A tyrosine sits in one of the loops that form this binding site on a glyoxalase from Catenulispora, with more tyrosines and several arginines nearby. Facing it is an 89-residue helical minibinder. Every structure and outcome described here is computed, and no binding has been measured.

Target sequence: MTALALDHVGINVPETSFPFWQELLRHLGASLELDGNHFDAHISDGTFLCVTATKEPHAGAGYHRRRTGLSHLALRLRTREDVAALVSDFLEPRGIKPLYGGPTDYDYAPGYFALYFEDPSRLKIEIMTSKVQA

Starting binder: QTPEEFAEELLRAIERKLRRLQAMAPELTEDERQIVENLMRALREGKLPGMEVLEDPDKPPEEIMMLLEEQAEMIMRRLKAMERRARRR

Backbone model:
Amino acid sequence: MTALALDHVGINVPETSFPFWQELLRHLGASLELDGNHFDAHISDGTFLCVTATKEPHAGAGYHRRRTGLSHLALRLRTREDVAALVSDFLEPRGIKPLYGGPTDYDYAPGYFALYFEDPSRLKIEIMTSKVQA
Amino acid sequence: QTPEEFAEELLRAIERKLRRLQAMAPELTEDERQIVENLMRALREGKLPGMEVLEDPDKPPEEIMMLLEEQAEMIMRRLKAMERRARRR
């Protein structure tokens, strides 16, 4: 199964969430190419995330993670310390509380340690690490 | 339905799965057996991860139930994956 890899994902977020995604991805070390209401965030080895601010006439529908669509997005950091530090360095200053009482260990893979939280539209974000490379 | 009643339904489903896994103990690894035992203990003690949301006075019932459901789904996915691995052994 090594021939298939994720190249990129595009997400549309409300205008109110757009600055949040810029701040988050820069904080996590991504290189951003910003153009108006859109940016590409370069994550690793050619993989990137496209983020676009939703415009009219499509802005009124909103986002809900339990409706058909994106339920969450997961991004990998190198170490448990990097994952834990996001709480004090990024979430707390913004008044964001981790979901599910985390960060905590999960048994999905060896050393799997994950933090879940929400963007301003309640889009669920997972920041994790594990000993196993994807 | 109240959040407490909903939580009870979710906990019963989790407990049923945990008991099935306990019955499959020879096919579980030592680490898997420890996970099952830890979750069963947490369930008995009312300390299963995510249940503290029931005590949050600032959350409306529908939000509490959504968060409970998400946590239960995460737990159940873990247990189902463990069961699949055990059956293949």
């Amino acid at each position: 199964m090594t021939a298939l890899a994720l190249d990129h994902v595009g997400i549309n977020v409300p205008e109110t969430s757009f600055p949040f995604w810029q701040e988050l991805l820069r904080h996590l070390g991504a290189s951003l190419e910003l153009d108006g209401n859109h940016f590409d965030a370069h994550i690793s080895d050619g993989t990137f995330l496209c983020v676009t601010a939703t415009k009219e006439p499509h802005a009124g529908a909103g986002y809900h993670r339990r409706r058909t669509g994106l339920s969450h997005l997961a991004l990998r950091l190198r170490t448990r310390e990097d994952v834990a530090a996001l709480v004090s360095d990024f979430l707390e200053p913004r008044g964001i509380k981790p979901l599910y009482g985390g960060p905590t260990d999960y048994d999905y893979a060896p050393g799997y340690f994950a933090l879940y939280f929400e963007d301003p539209s309640r889009l669920k974000i997972e920041i994790m690490t594990s000993k196993v490379q994807a | 339905q109240t959040p407490e009643e909903f939580a009870e339904e979710l906990l019963r489903a989790i407990e049923r799965k945990l008991r099935r896994l306990q019955a499959m103990a020879p096919e579980l690894t030592e680490d898997e057996r420890q996970i099952v035992e830890n979750l069963m203990r947490a369930l008995r003690e009312g300390k299963l991860p995510g249940m503290e949301v029931l005590e949050d006075p600032d959350k409306p019932p529908e939000e509490i139930m959504m968060l409970l459901e998400e946590q239960a789904e995460m737990i159940m996915r873990r247990l189902k994956a463990m069961e699949r691995r055990a059956r293949r052994r």

That tyrosine is the target's Y100, and the starting binder meets it with helix 4. All edits are to the binder. Each variant is made from, and compared with, the best design so far, called the current lead, which at first is the starting binder.

What does E70D, in helix 4, do? It makes a poorer predicted binder, so the lead stays. E70 forms a salt bridge with the target's R65 and both hydrogen-bonds to and rests against its Y100. Aspartate keeps the charge but is one carbon shorter and may fall short of these partners, though the variant's placement is too uncertain to tell.

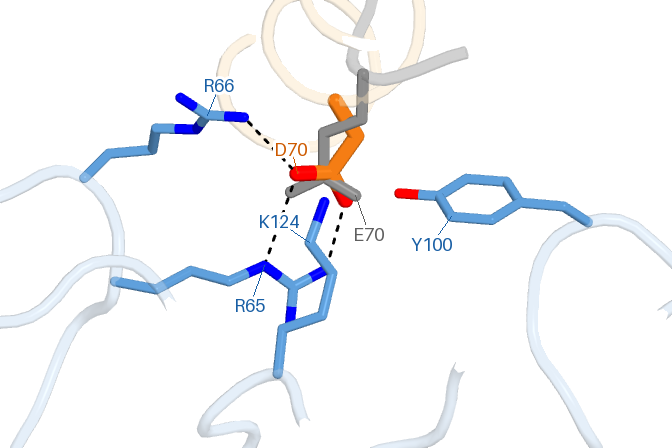
Close-up of E70D with the target's R65, R66, Y100 and K124, showing the old side chain in gray, the new one in orange and target residues in blue. Each close-up shows one of several predicted models, with close polar atoms joined by dashes; a bond that most other predictions lack is treated as absent in the text.

How do E69K and E73D, also in helix 4, fare together? Predicted binding is weaker, and the pair is dropped. Both glutamates form salt bridges with the target's R66. One edit reverses a charge and the other shortens a side chain, so either could disturb that pairing, but the model gives no reliable arrangement and their effects cannot be separated.

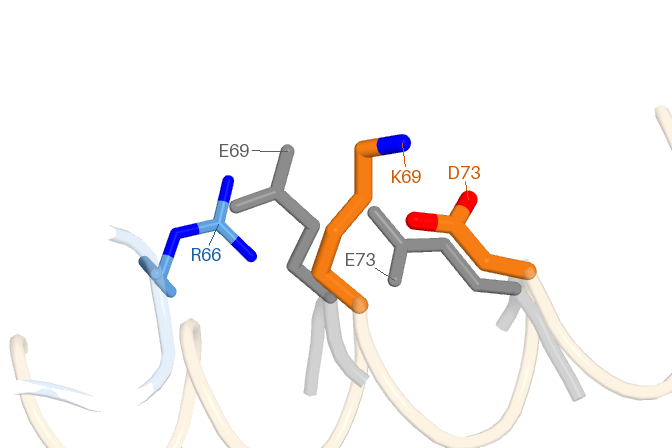
Close-up of E69K and E73D with the target's R66.

What follows from E70R? This edit is predicted to destabilize the complex and is not kept. The variant cannot be placed with confidence, but a positive side chain would probably be repelled by the target's R65, where glutamate makes a salt bridge. Taken with E70D, this suggests that both charge and reach matter here.

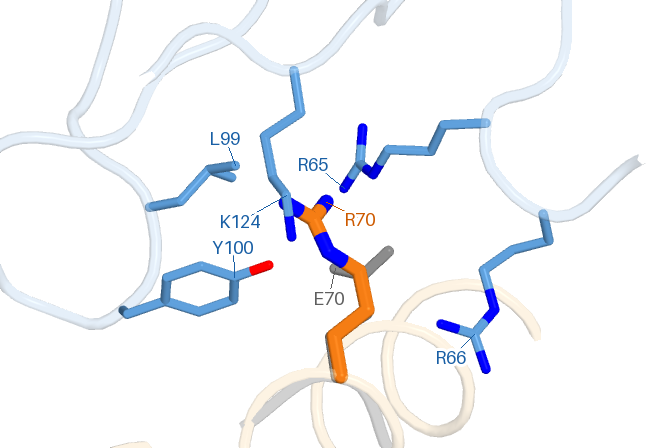
Close-up of E70R, laid onto the earlier design's pose, with the target's R65, R66, L99, Y100 and K124.

What happens with Q71Y and M74E in helix 4? The variant is a better predicted binder and becomes the current lead. Q71 touches the target's Y100, while Y71 lies against both Y100 and Y106. M74 contacts the target's Y100, Y106 and Y116, whereas E74 rests on Y108 instead.

Elsewhere, the binder's D31, I35 and L39 gain contacts with the target's P110, A109 and D107, respectively, while binder E70 leaves Y100 and binder E63 stops nestling against the target's R122. A broad ring among tyrosines plausibly helps, but neither edit is tested alone.

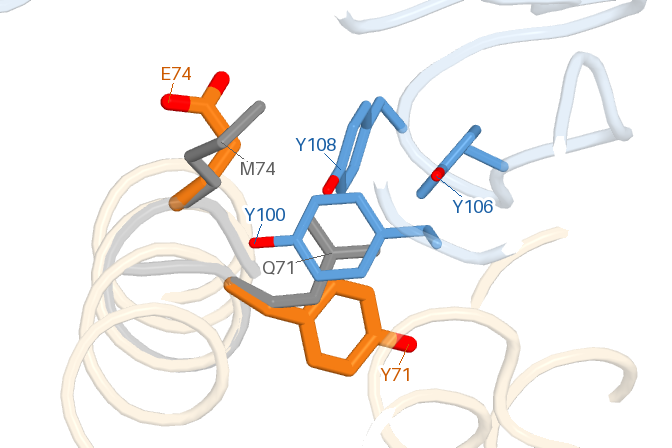
Close-up of Q71Y and M74E, with the old binder laid onto the new pose, beside the target's Y100, Y106 and Y108.

What is the effect of E52N, in helix 3? Predicted binding is stronger, and the edit is carried forward. Both side chains touch the target's Y100, but glutamate hydrogen-bonds to the backbone of G101 and asparagine to that of Y100. The shorter, neutral amide may suit this loop better. The binder's N38 also gains a hydrogen bond to the target's D107, and its Y71 now reaches the target's Y108.

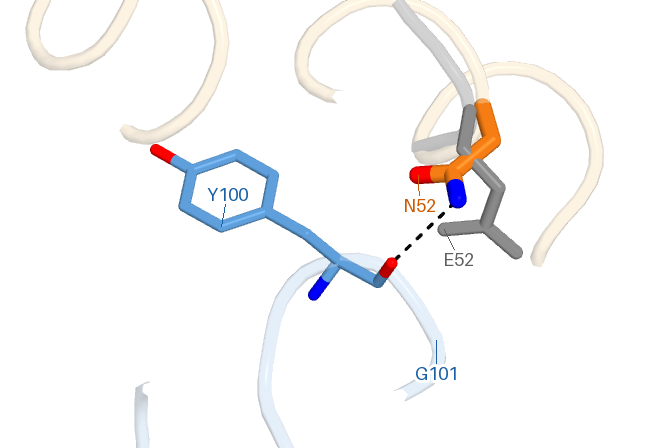
Close-up of E52N with the target's Y100 and G101.

How does R16E, in helix 1, compare? It is predicted to stabilize the complex and joins the lead. Neither residue makes steady contact with the target, and a salt bridge from the binder's D56 to the target's K97 disappears, so the contacts do not explain the gain. An effect on overall charge or on the binder's own fold is possible.

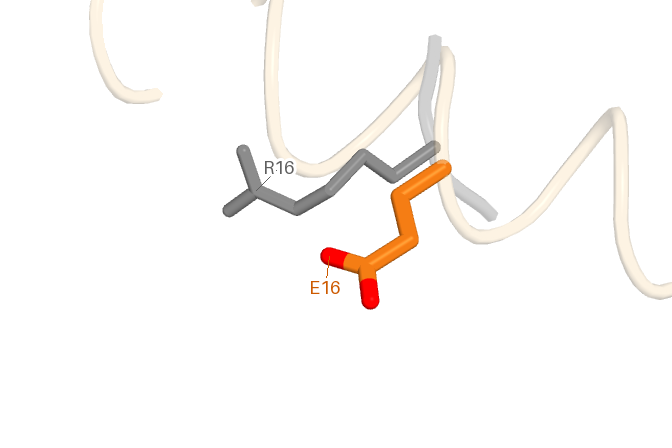
Close-up of R16E, with no target residue near enough to draw.

What comes of E63A, in helix 4? The result is a much poorer predicted binder, and E63 stays. Glutamate forms a salt bridge with the target's R122, while alanine has no lasting contact. The binder's I35 and N38 also lose interactions in the target loop that carries D107, suggesting that the bridge steadies the wider interface. A new bridge from binder D58 to target K97 does not compensate.

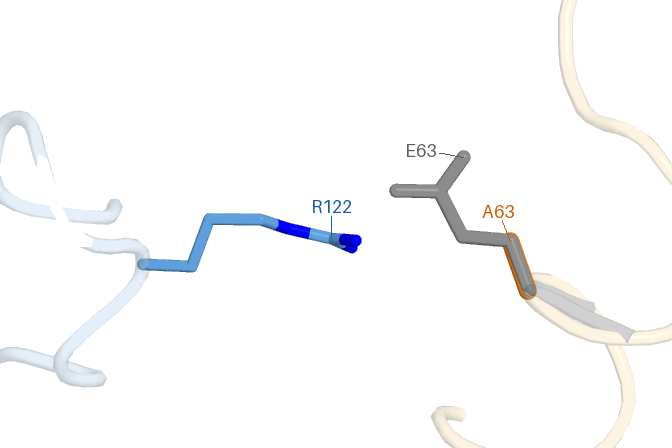
Close-up of E63A with the target's R122.

Where does R78K, in helix 4, leave the design? Predicted binding is weaker, so the lead keeps arginine. Both residues lie against the target's Y108, but arginine's flat guanidinium group may cover a ring better than lysine's small tip. The binder's N38 also fits less closely against the target's D107.

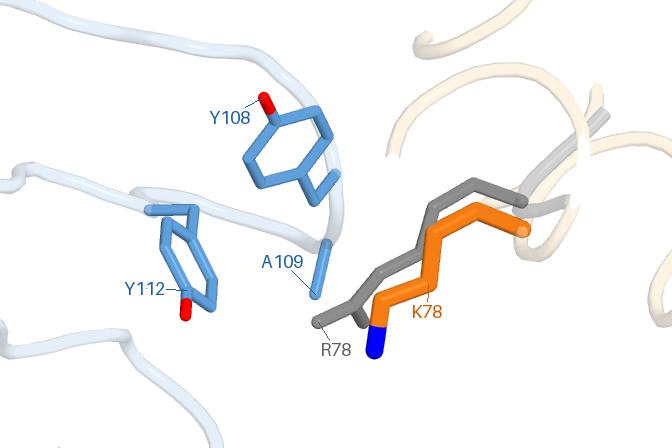
Close-up of R78K with the target's Y108, A109 and Y112.

What if Y71Q and E74M restore the starting residues at these positions? The pair is predicted to destabilize the complex greatly and is discarded. In the lead, Y71 spans the target's Y100, Y106 and Y108, and E74 adjoins Y108. The variant has no dependable placement. This supports the value of Y71 and E74 together, without showing which matters more.

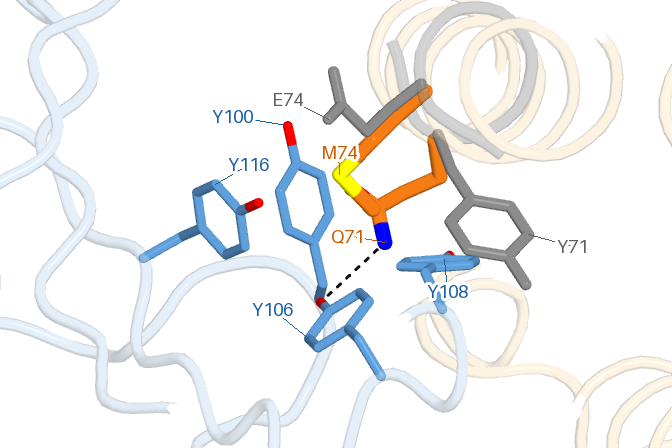
Close-up of Y71Q and E74M with the target's Y100, Y106, Y108 and Y116.

How does P60S, in a binder loop, turn out? Predicted binding is about the same, and the lead stands. Neither proline nor serine holds a contact with the target. The binder's D58 gains a salt bridge to the target's K97, with no evident benefit.

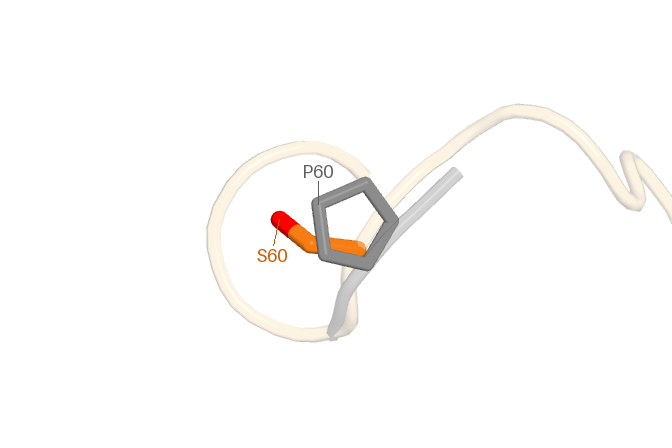
Close-up of P60S, with no target residue near enough to draw.

What about K59Y together with P60S in that loop? The variant is a comparable predicted binder and is not adopted. Unlike K59, Y59 leans on the target's K97, while position 60 stays clear of the target. The binder's D56 and D58 both form salt bridges to K97 too. Since P60S alone is also neutral, extra contact with this lysine seems to offer little.

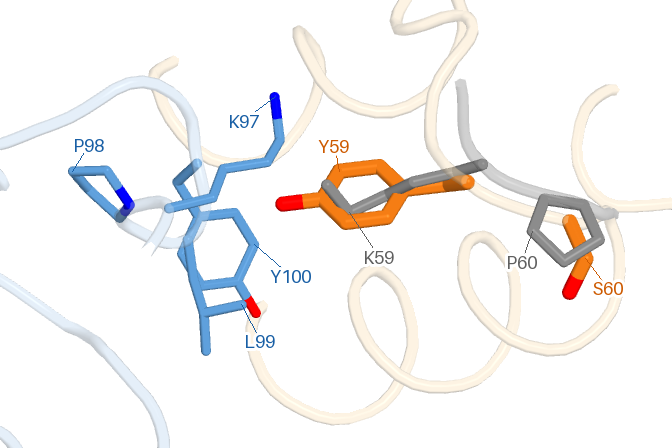
Close-up of K59Y and P60S with the target's K97, P98, L99 and Y100.

What does K17E do in helix 1? It leaves predicted binding essentially unchanged, and the lead keeps K17. Neither side chain engages the target. A similar charge reversal next door, R16E, helps, so added negative charge alone is unlikely to explain that earlier gain.

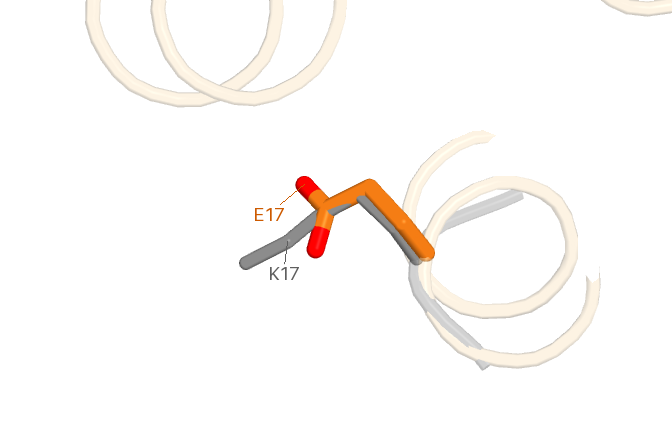
Close-up of K17E, with no target residue near enough to draw.

How does E63S fare in helix 4? Predicted binding is far weaker, and the edit is set aside. Serine hydrogen-bonds to the target's R122, but the salt bridge is gone and the binder's I35 loses the target's P110. New contacts, including binder M66 against target R65, do not make up for it. As with alanine, the likely shortfall is a negative charge with glutamate's reach.

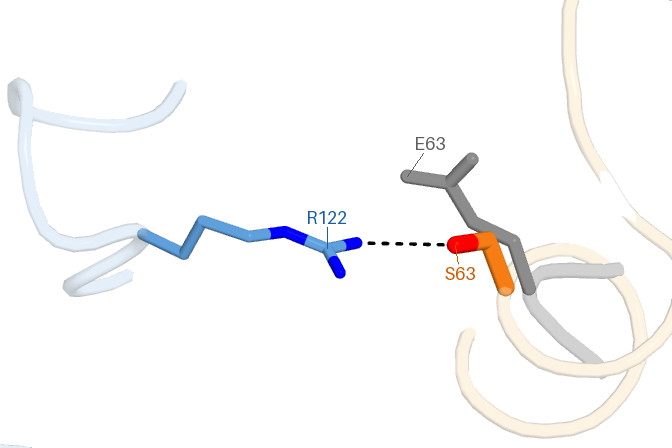
Close-up of E63S with the target's R122.

What is the outcome of E73W, in helix 4? It gives a far poorer predicted binder, so E73 remains. The salt bridge to the target's R66 vanishes, and tryptophan finds no stable partner, although such rings can stack on arginine. The binder's I35 and N38 lose interactions around the target's D107 as well. Both lost charge and added bulk may contribute.

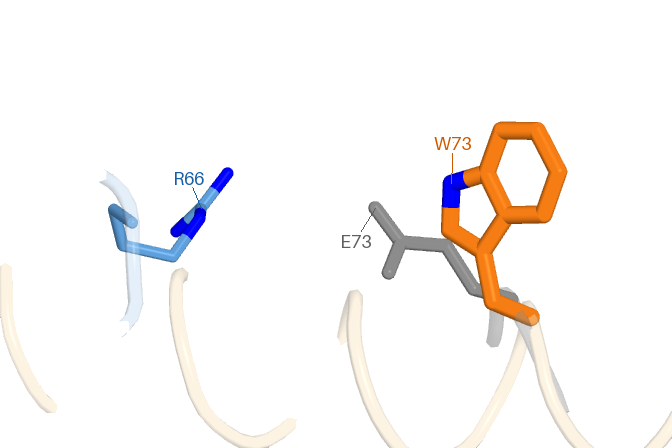
Close-up of E73W with the target's R66.

What happens with E37R, in helix 2? The predicted stability of the complex hardly moves, and the lead is retained. Neither residue makes steady contact with the target, which probably explains why the charge can flip. The bridge from binder D58 to target K97 appears again, to no clear effect.

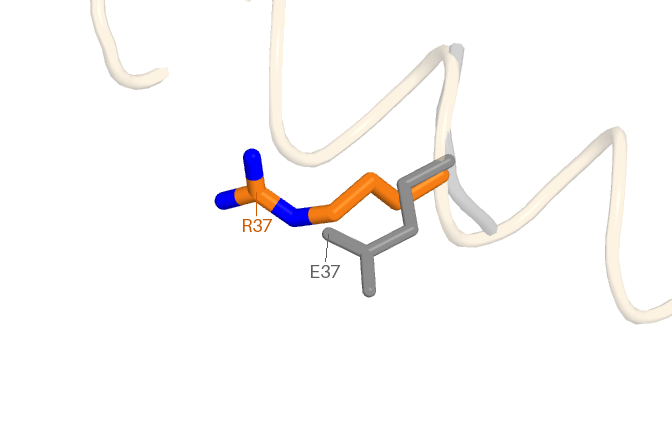
Close-up of E37R, with no target residue near enough to draw.

How do P49V and G50Y, in helix 3, compare with the lead? Together they are predicted to destabilize the complex, and neither is kept. P49 rests on the target's Y106, and V49 touches both Y100 and Y106. G50 only grazes Y100, while Y50 has no lasting contact. These changes do not readily explain the loss. Replacing proline and glycine may alter the local backbone, but either edit could be responsible.

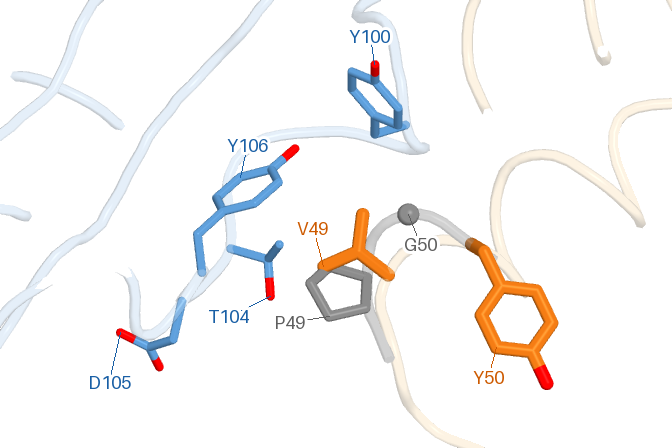
Close-up of P49V and G50Y with the target's Y100, T104, D105 and Y106.

What does L67M bring to helix 4? Predicted binding is much the same, so leucine stays. Both side chains sit against the target's L99 and Y100, and the backbone at this position hydrogen-bonds to Y100 either way. The spot appears to accept either of these similarly sized hydrophobic residues.

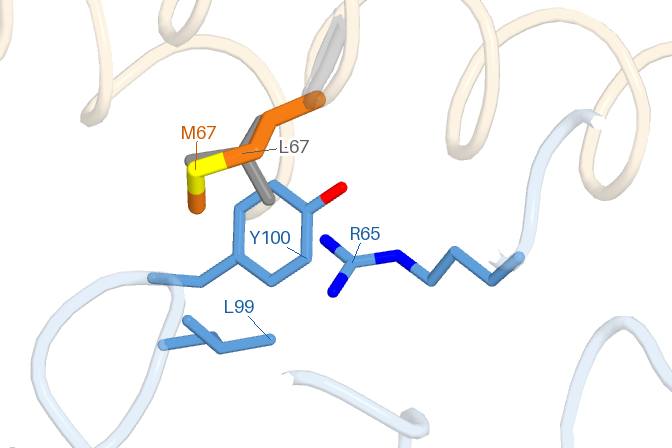
Close-up of L67M with the target's R65, L99 and Y100.

The best design overall carries R16E, E52N, Q71Y and M74E. It is a far better predicted binder than the start, and its interface is modelled with confidence.

Final binder: QTPEEFAEELLRAIEEKLRRLQAMAPELTEDERQIVENLMRALREGKLPGMNVLEDPDKPPEEIMMLLEEYAEEIMRRLKAMERRARRR

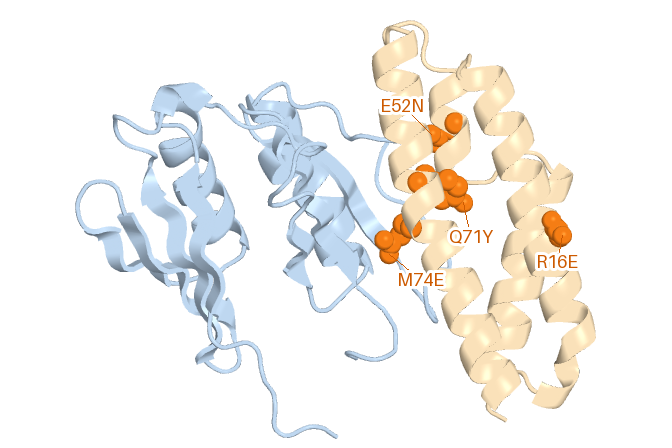
The whole final complex, with the target in pale blue, the binder in pale orange and side chains that differ from the start as orange spheres.

For the target's basic residues, the predictions favor glutamates along binder helix 4: E63 for R122, E70 for R65 and K124, and E69 and E73 for R66, although E69 is never tested alone. For the target's Y100, Y106 and Y108, they favor Y71 paired with E74, a small amide at 52, leucine or methionine at 67, and arginine over lysine at 78. The binder's D31, I35, N38 and L39 cover the target loop from D107 to P110, but no variant edits them. E16 is favored for reasons the contacts leave open.

The predictions argue against shortening, neutralizing or reversing the glutamates that face arginines, reverting positions 71 and 74 together, or replacing P49 and G50 with valine and tyrosine. Added contacts with the target's K97 bring no expected gain in binding.